Mutating an antibody Fv against a DUF6626 family protein from Rhodobacterales

Target sequence: MLLMESIYKKLKAESLVENAEAFSQKWCNRSRSWYAVQKCSNSDLSVQAAVACLRRSQARLIISHLQRKRLGSAIDAEIETLRDVISCLEAHLRDKHCILSVVPVEVRKPKML

Starting Fv: VH: QVQLVQSGAEVKKPGSSVKVSCKASGGSISSYAISWVRQAPGQGLEWMGWIISMYGITNYAQKFQGRVIITADESSNTAYMELNSLKSEDTAVYYCAKGPLRYLFYPSAGSIAGLDIWGQGTMVTVSS VL: DIVLTQTPLSLPVSLGDQASISCRSSQSLLDSDGNTYLHWYLQKPGQSPKLLIYKVSNRASGVPDRFSGSGSGTDFTLKISRVEAEDLGVYFCSQDYEITPYTFGAGTKLELK

Predicted structure:
């Protein structure tokens, strides 16, 4: 299973994203059809898409923590899911793209050739 | 080494506004949560709010909601706190202080938390 | 908001004494991640506050071994094994449980008899 598929399914299960088009645009900063095209071609997250998704996941995690004072433990599943997604994206960037630390400082450091 | 340097002391009239700056050096302001904390003369510390500029997220203490605006300018590496509708009770030293963000994403037992670097403070005097 | 109650508010000492400062929280500061988000600051006369202890018992960089923190849940203690002149000032406990909102205890003034 592609990492983007795993992440999409996790986010959808928590109702953090409504559909694949929103995942492409709002989480990966890509065109509406990006997820479908990537899945059809069996292509996974680029550096740019992974960094965008990582930043969106981090921002949502902060908001979830703020909501916890109102919602109590009901938000804990969302928080755990977002931490897992962040961990997977960090591992992907490290293992596939040799980017060792992207949070919260250097999320836009491209590979040097 | 990170440093936070604040703008100079100000004297204001009731009903006016003040905007205090907090310039970071030795690190990017987008890497931190920047809090504003005030201390009235002879009193304790009172948290006003924070900004996480990387994500455009602010959080304000309920007491200051509607009167405080916290912003950041990443190009100048500077955070700002604006307090409106000033009253004599707002006479205080205003501090900016930074906290790390990494423990929110990677909660490990040894990770630093709290406000680890503070600015020098800015005295704001509100007098009729 | 979480209320932090410090006792005593004033603590007169002689140099070389042991000192103990209490902080009690109106609710548990133990987060779902297993950390307890209670911190101690020292404000020396005419200076900004300085982080002393974070997450109950961890000394910040450059903080001498004579400072120790302990406690759990709602009850916390800062101890100074042998008070030195440079330790005089006001001690604040603080919490940032779930990153919102930060609160401070009223402070404990450590002063010479």
């Amino acid at each position: 299973m592609l990492l983007m598929e795993s992440i999409y399914k996790k986010l959808k299960a928590e109702s953090l994203v409504e559909n694949a088009e929103a995942f492409s645009q709002k989480w990966c900063n890509r065109s509406r059809s990006w997820y479908a095209v990537q899945k059809c071609s069996n292509s996974d997250l680029s550096v740019q898409a992974a960094v965008a998704c990582l930043r969106r996941s981090q921002a949502r995690l902060i908001i979830s923590h703020l909501q916890r004072k109102r919602l109590g433990s009901a938000i804990d599943a969302e928080i755990e899911t977002l931490r897992d997604v962040i961990s997977c994206l960090e591992a992907h960037l490290r293992d596939k793209h040799c980017i060792l630390s992207v949070v919260p400082v250097e999320v836009r450091k491209p590979k040097m050739l | 080494q990170v440093q936070l340097v604040q703008s100079g002391a100000e004297v204001k009239k009731p009903g006016s506004s003040v905007k205090v700056s907090c310039k970071a050096s030795g690190g990017s302001i987008s890497s931190y949560a920047i809090s504003w904390v005030r201390q009235a003369p002879g009193q304790g510390l009172e948290w006003m709010g924070w900004i996480i500029s990387m994500y455009g997220i602010t959080n304000y203490a309920q007491k200051f909601q509607g009167r405080v605006i916290i912003t950041a300018d990443e190009s100048s590496n500077t955070a700002y706190m604006e307090l409106n509708s000033l009253k004599s009770e707002d006479t205080a030293v205003y501090y900016c202080a930074k906290g790390p963000l990494r423990y929110l994403f990677y909660p490990s037992a040894g990770s630093i938390a709290g406000l680890d670097i503070w600015g020098q403070g800015t005295m704001v005097t509100v007098s009729s | 908001d979480i209320v932090l109650t410090q006792t005593p508010l004033s603590l007169p000492v002689s140099l070389g004494d042991q000192a103990s400062i209490s902080c009690r929280s109106s609710q548990s500061l133990l987060d779902s991640d297993g950390n307890t988000y209670l911190h101690w600051y020292l404000q020396k006369p005419g200076q900004s506050p300085k982080l002393l202890i974070y997450k109950v018992s961890n000394r910040a960089s450059g903080v001498p071994d004579r400072f120790s923190g302990s406690g759990s849940g709602t009850d916390f203690t800062l101890k100074i094994s042998r008070v030195e002149a440079e330790d005089l000032g006001v001690y604040f406990c603080s919490q940032d449980y779930e990153i919102t909102p930060y609160t401070f205890g009223a402070g404990t003034k450590l002063e010479l008899k």

The site is a mostly helical surface. Target L61, I62, I63 and L66 form a hydrophobic strip, with R55 and Q58 toward one end and H65, R68 and K69 toward the other. R83, I86, E90 and the loop from S101 to E106 complete it. Binder residues are marked heavy or light, and unmarked residues are the target's. Numbering is sequential along each chain, without an antibody scheme. All structures and binding changes here are computed predictions, not measurements.

1. Heavy Y55F/Y106W leaves predicted binding about the same. In CDR-H2, heavy F55 gives up the hydrogen bond to Q58 but still lies against R55, Q58, A59 and I62. In CDR-H3, heavy W106 loses the tyrosine's contacts with I86, E90 and V103. The pose shifts, and heavy L104 replaces heavy F105 against Q58 and I62, which may compensate. The starting design stays.

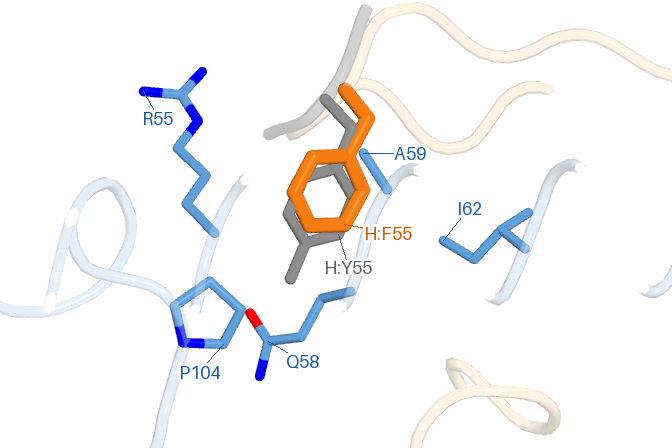
Heavy Y55F, with the old side chain gray, the new one orange, and target R55, Q58, A59, I62 and P104 blue. Dashes in these pictures mark polar contacts in a single prediction; a bond that most other predictions lack is treated as absent in the text.

2. Heavy M54F/A109P also has a neutral predicted effect and is not kept. Heavy F54 retains the contact with P104 and adds packing and a backbone hydrogen bond to R55, while heavy 109 has no steady contact either way. Heavy F105 again leaves Q58, L61 and I62 as the pose moves, so gains and losses may cancel.

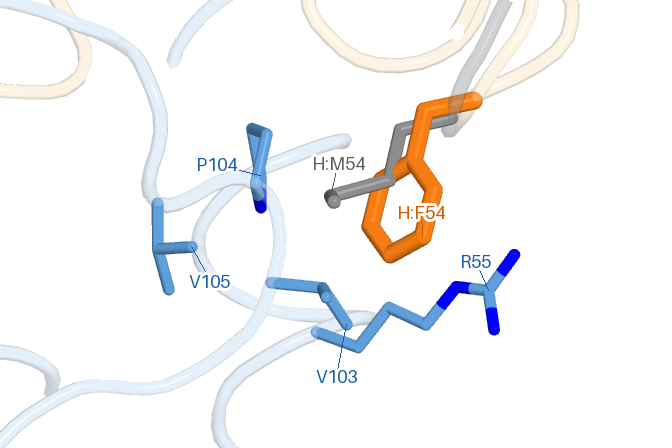
Heavy M54F beside target R55, V103, P104 and V105.

3. Heavy Y55Q/L101Y is predicted to weaken binding greatly. The mutant cannot be placed reliably on the target, so its contacts are unknown. Glutamine removes the ring that covers A59 and I62, and tyrosine adds bulk where heavy L101 meets P104. Either could be responsible.

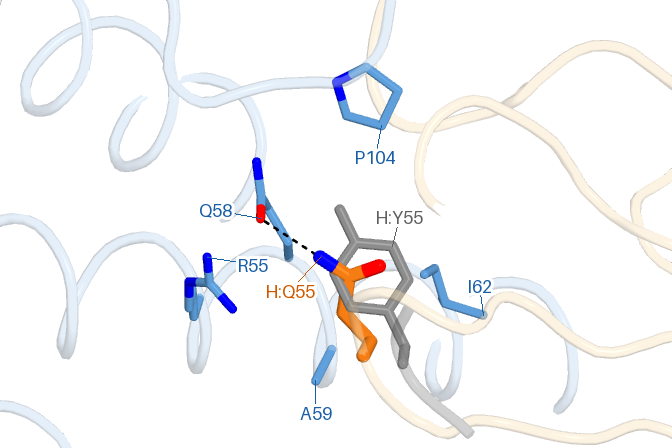
Heavy Y55Q with target R55, Q58, A59 and I62.

4. With heavy F105Q/Y106M, the modelled interaction gets much weaker, and no dependable pose emerges. In the starting design, heavy F105 rests on Q58, L61, I62 and V103, while heavy Y106 covers I86 and hydrogen-bonds to E90. Removing both rings probably costs CDR-H3 much of its hydrophobic footing.

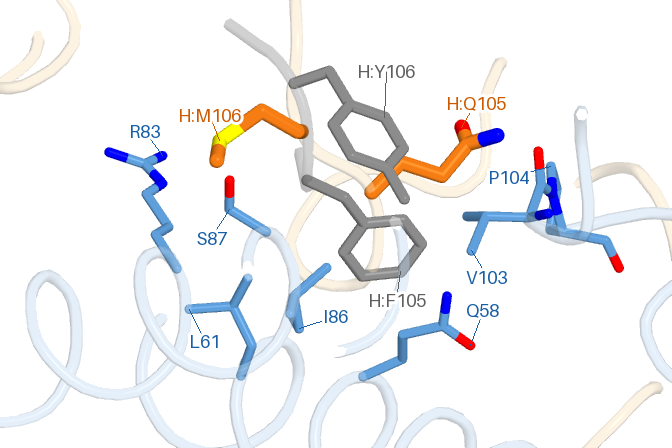
Heavy F105Q/Y106M laid onto the earlier pose, near target Q58, L61, R83, I86 and V103.

5. The predicted effect of heavy Y55L/R102N is negative. Heavy L55 still reaches Q58 and A59 but loses R55, I62 and the hydrogen bond, and heavy I57 comes off I63. Heavy R102 only grazes V103, and its replacement has no steady contact. The likelier cause is that leucine covers less of the helix than an aromatic ring does.

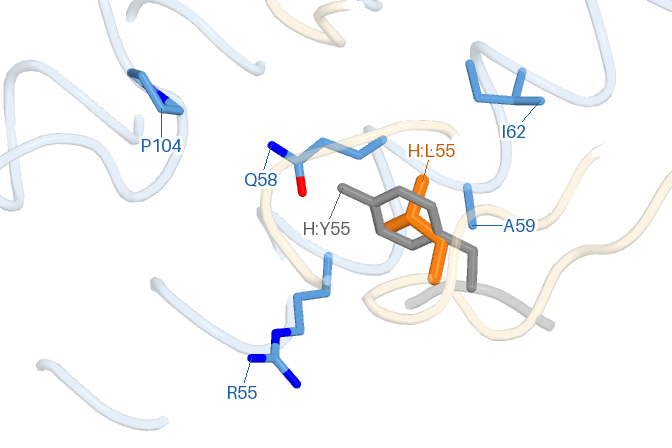
Heavy Y55L against target R55, Q58, A59 and I62.

6. Light E98L/T100S is predicted to strengthen binding and becomes the best design so far. In CDR-L3, light L98 keeps the packing against R68 but loses the salt bridge, which light D31 now supplies. The smaller light S100 only brushes L66 and K69, and heavy L104 gains a backbone hydrogen bond to R83. Leucine may suit the aliphatic stem of R68 while another residue pairs with its charge, though the two mutations are not tested separately.

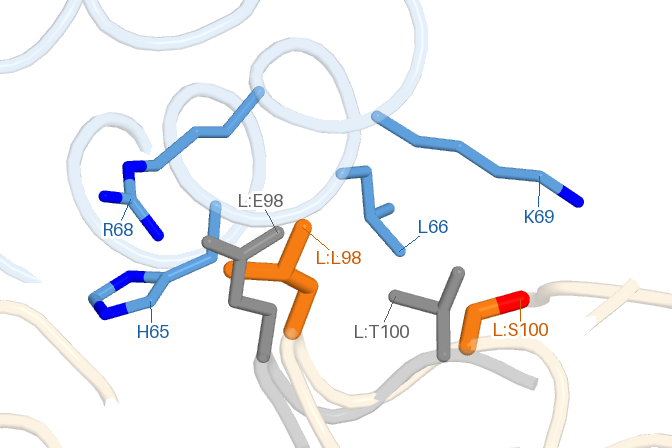
Light E98L/T100S beside target H65, L66, R68 and K69.

7. Heavy L104V/F105Y makes the modelled interaction much weaker than in the best design so far. The pose changes, and heavy Y105 lies on E90 and P104 instead of Q58, L61, I62 and I86. Heavy V104 moves onto Q58 and I62, dropping the backbone bond to R83, and heavy Y106 loses I86 and its bond to E90. A hydroxyl may fit poorly in the phenylalanine's largely nonpolar seat, although valine could also redirect the loop.

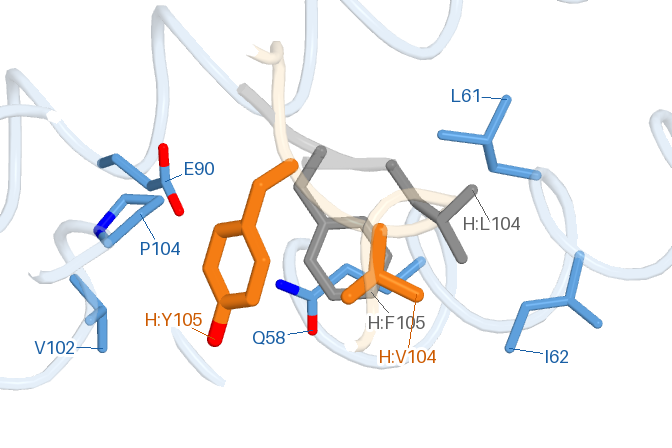
Heavy L104V/F105Y near target Q58, L61, I62, E90 and P104, with the old binder laid onto the new pose.

8. Heavy G56D with light Y97L has a strongly negative predicted effect and yields no trustworthy pose. Leucine lacks the hydroxyl of light Y97, a residue that hydrogen-bonds to R68. Heavy G56 has no steady target contact, but glycine may allow a CDR-H2 turn that aspartate strains. The contacts cannot settle the cause.

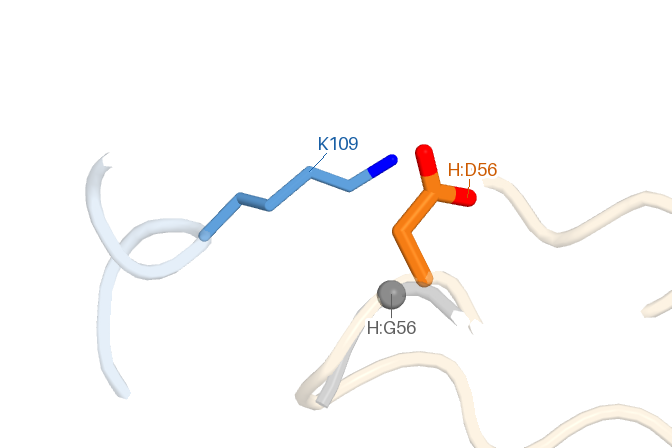
Heavy G56D with target K109.

9. Heavy L104I with light P101E has a positive predicted effect, and both mutations are carried forward. Heavy I104 keeps the backbone bond to R83 and adds packing on L61. Light E101 stays against K69 and forms a salt bridge that proline cannot make. Light D31 also pairs with R83, and light Y97 adds packing and a backbone bond to R68. Both the hydrophobic fit and the charge pairing plausibly help.

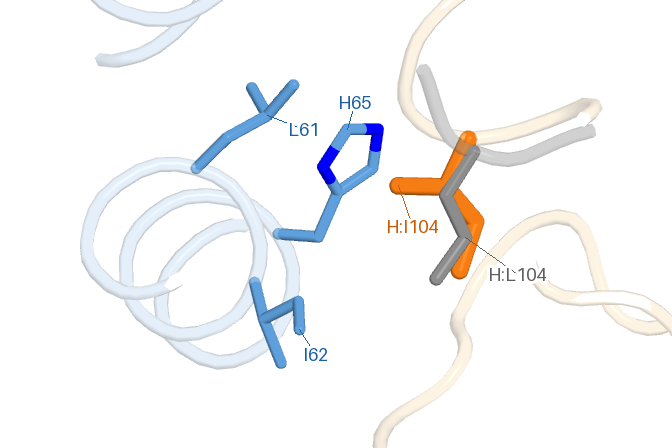
Heavy L104I beside target L61, I62 and H65.

10. Heavy Y55F/Y106R leaves the modelled interaction essentially unchanged and is set aside. Heavy F55 covers R55, Q58, A59 and I62 without the hydrogen bond, again suggesting that the ring matters more than the hydroxyl. Heavy R106 exchanges the tyrosine's packing and hydrogen bonds for a salt bridge to E90. That may offset these losses and that of the heavy I104 bond to R83.

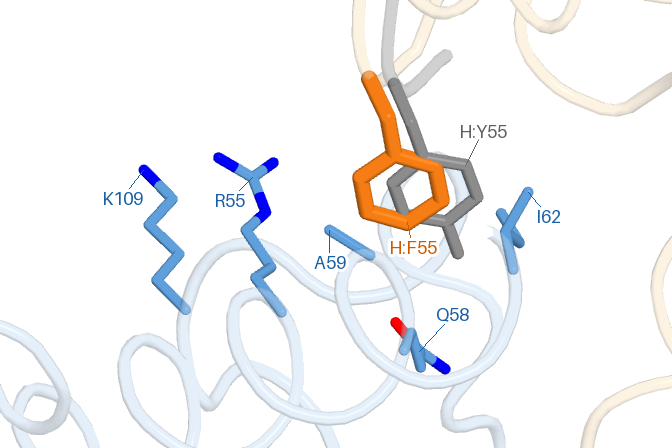
Heavy Y55F among target R55, Q58, A59, I62 and K109.

11. Heavy Y55K with light S32N is predicted to weaken binding sharply. Heavy K55 still hydrogen-bonds to Q58 but no longer packs against the helix. Light N32 gains a hydrogen bond to R83, yet in the shifted pose heavy I104 loses L61 and R83, and heavy R102 approaches the like-charged R68. A polar contact at heavy 55 appears to be a poor substitute for a ring.

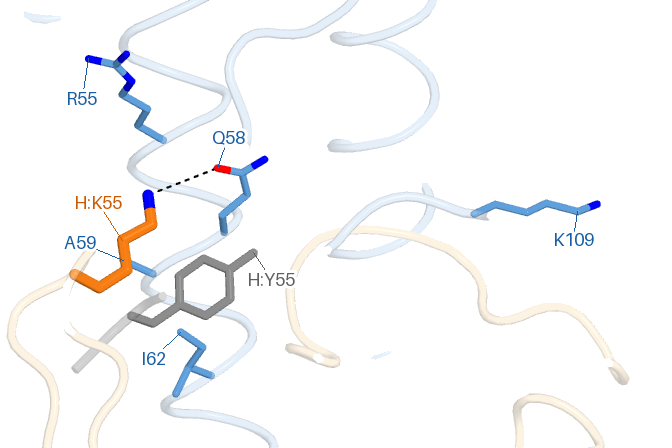
Heavy Y55K near target R55, Q58, A59 and I62.

12. For heavy I57M with light I99Y, the predicted effect is strongly negative. Heavy M57 keeps I62 and I63 and adds A59, while light Y99 keeps H65 and adds L66, so the local contacts do not explain the drop. The longer side chains may displace their neighbours: the pose moves, light S100 leaves L66, and light Y97 loses its backbone bond to R68.

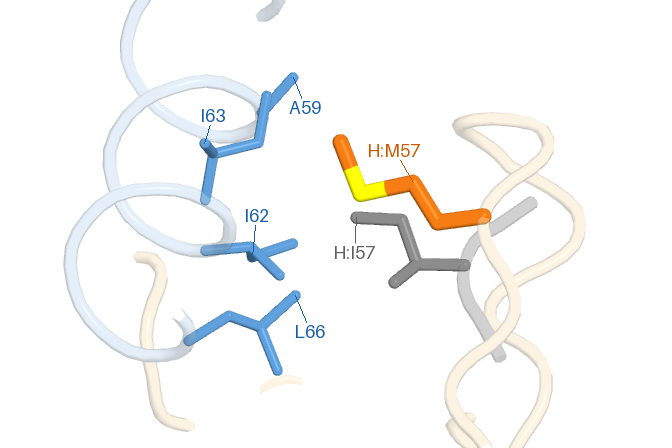
Heavy I57M against target A59, I62, I63 and L66.

13. Heavy I52L/P107Y weakens the modelled interaction. Heavy L52 still touches I62, but heavy Y107 loses the proline's contact with R83. CDR-H3 settles differently, taking heavy I104 off L61 and heavy F105 off Q58 and I62. Proline may help hold this loop in shape, though a contribution from heavy L52 cannot be excluded.

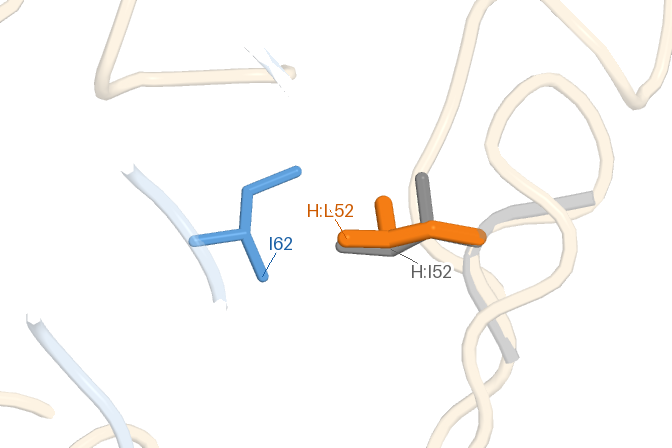
Heavy I52L at target I62, with the old binder laid onto the new pose.

14. With heavy M54R/N59D, the modelled interaction gets stronger, and this mutant becomes the best design so far. Heavy D59 stays on L66 and gains a salt bridge to K69. In the adjusted pose, K69 leaves light D1 and hydrogen-bonds to light S100, while the light D31 bridge to R83 and the light Y97 backbone bond to R68 go. Heavy R54 sits near the like-charged R55, which should be unfavorable, so the new arrangement around K69 is the more plausible source of the gain.

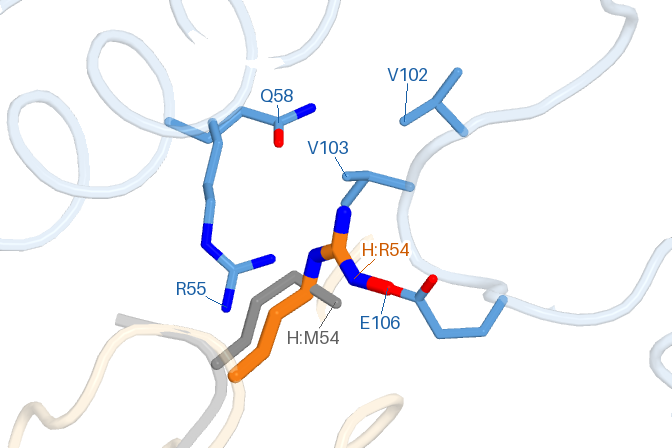
Heavy M54R near target R55, Q58, V103 and E106, with the old binder laid onto the new pose.

15. Heavy D59E/I104Y is predicted to weaken binding by a large margin. Heavy E59 keeps the charge and the L66 contact but loses the bridge to K69, and light S100 loses K69 too. Heavy Y104 moves from H65 and R83 to Q58 and P104 as the pose shifts. Either replacement may be too large for the earlier geometry.

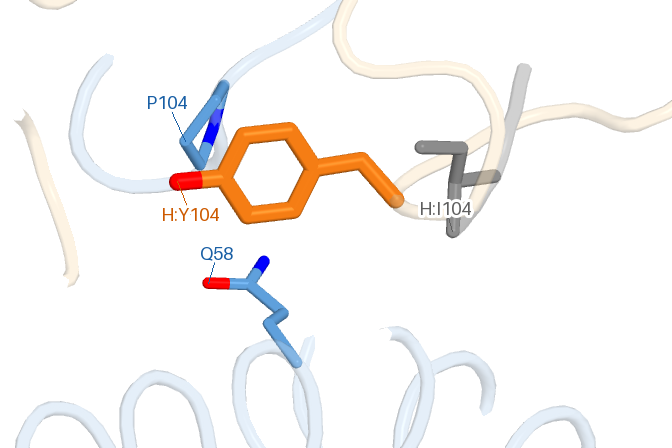
Heavy I104Y with target Q58 and P104, the old binder laid onto the new pose.

16. Heavy R54L/D116Q makes no appreciable difference to predicted binding and is not kept. Heavy L54 removes the positive charge beside R55 but hardly touches that residue, and heavy 116 has no steady contact before or after. Arginine thus seems dispensable at heavy 54, which fits heavy D59 being the useful part of mutant 14.

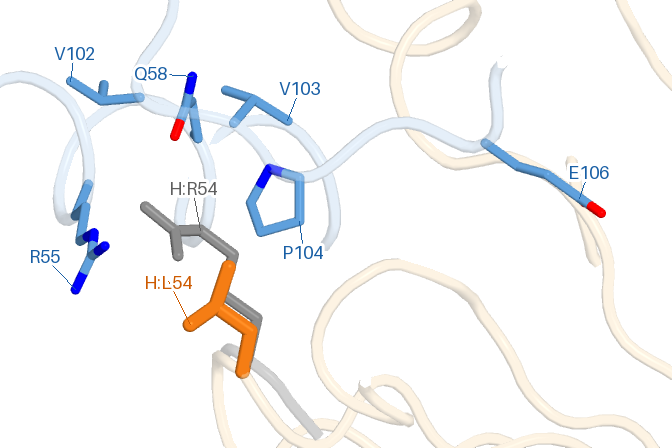
Heavy R54L beside target R55, Q58, V103, P104 and E106.

The best design overall is mutant 14, which is predicted to bind far more strongly than the start. It carries heavy M54R/N59D/L104I and light E98L/T100S/P101E, accumulated through mutants 6, 9 and 14.

Final Fv: VH: QVQLVQSGAEVKKPGSSVKVSCKASGGSISSYAISWVRQAPGQGLEWMGWIISRYGITDYAQKFQGRVIITADESSNTAYMELNSLKSEDTAVYYCAKGPLRYIFYPSAGSIAGLDIWGQGTMVTVSS VL: DIVLTQTPLSLPVSLGDQASISCRSSQSLLDSDGNTYLHWYLQKPGQSPKLLIYKVSNRASGVPDRFSGSGSGTDFTLKISRVEAEDLGVYFCSQDYLISEYTFGAGTKLELK

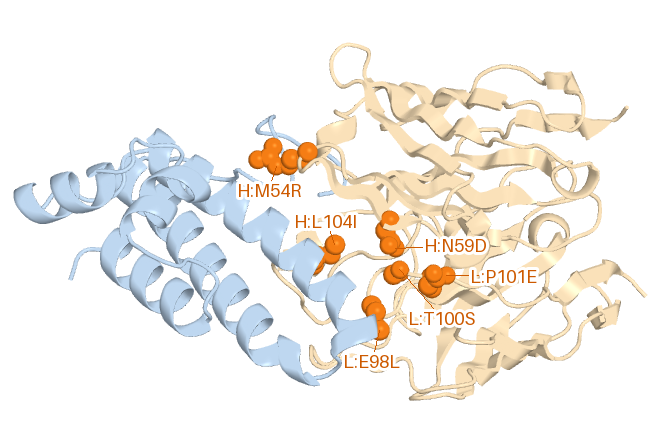
The final complex, with the target pale blue, the binder pale orange, and side chains that differ from the start as orange spheres.

The predictions favor a binder that covers the hydrophobic strip and sets acidic groups beside R68 and K69. Because mutations come in pairs, the preferences at single positions are inferences. The core appears to be an aromatic ring at heavy 55, tyrosine or phenylalanine, over Q58, A59 and I62, together with phenylalanine at heavy 105 on L61 and I62. Heavy W50, I52 and I57 and light I99 extend this cover. Isoleucine at heavy 104 and proline at heavy 107 keep CDR-H3 against R83.

At the basic end, the favored arrangement has heavy D59 and light S100 engaging K69, while light D31 pairs with R68 and light L98 lies alongside. Light E101 arrives with a predicted gain, but its bridge to K69 is not among the final contacts. Heavy 54 is permissive, and heavy 106 accepts tryptophan or arginine without a predicted benefit. The predictions argue against non-aromatic residues at heavy 55, added polarity at heavy 105, and paired changes that add length or bulk at heavy 57 and light 99, or at heavy 59 and 104. They also favor leaving the pair of heavy G56 and light Y97 in place.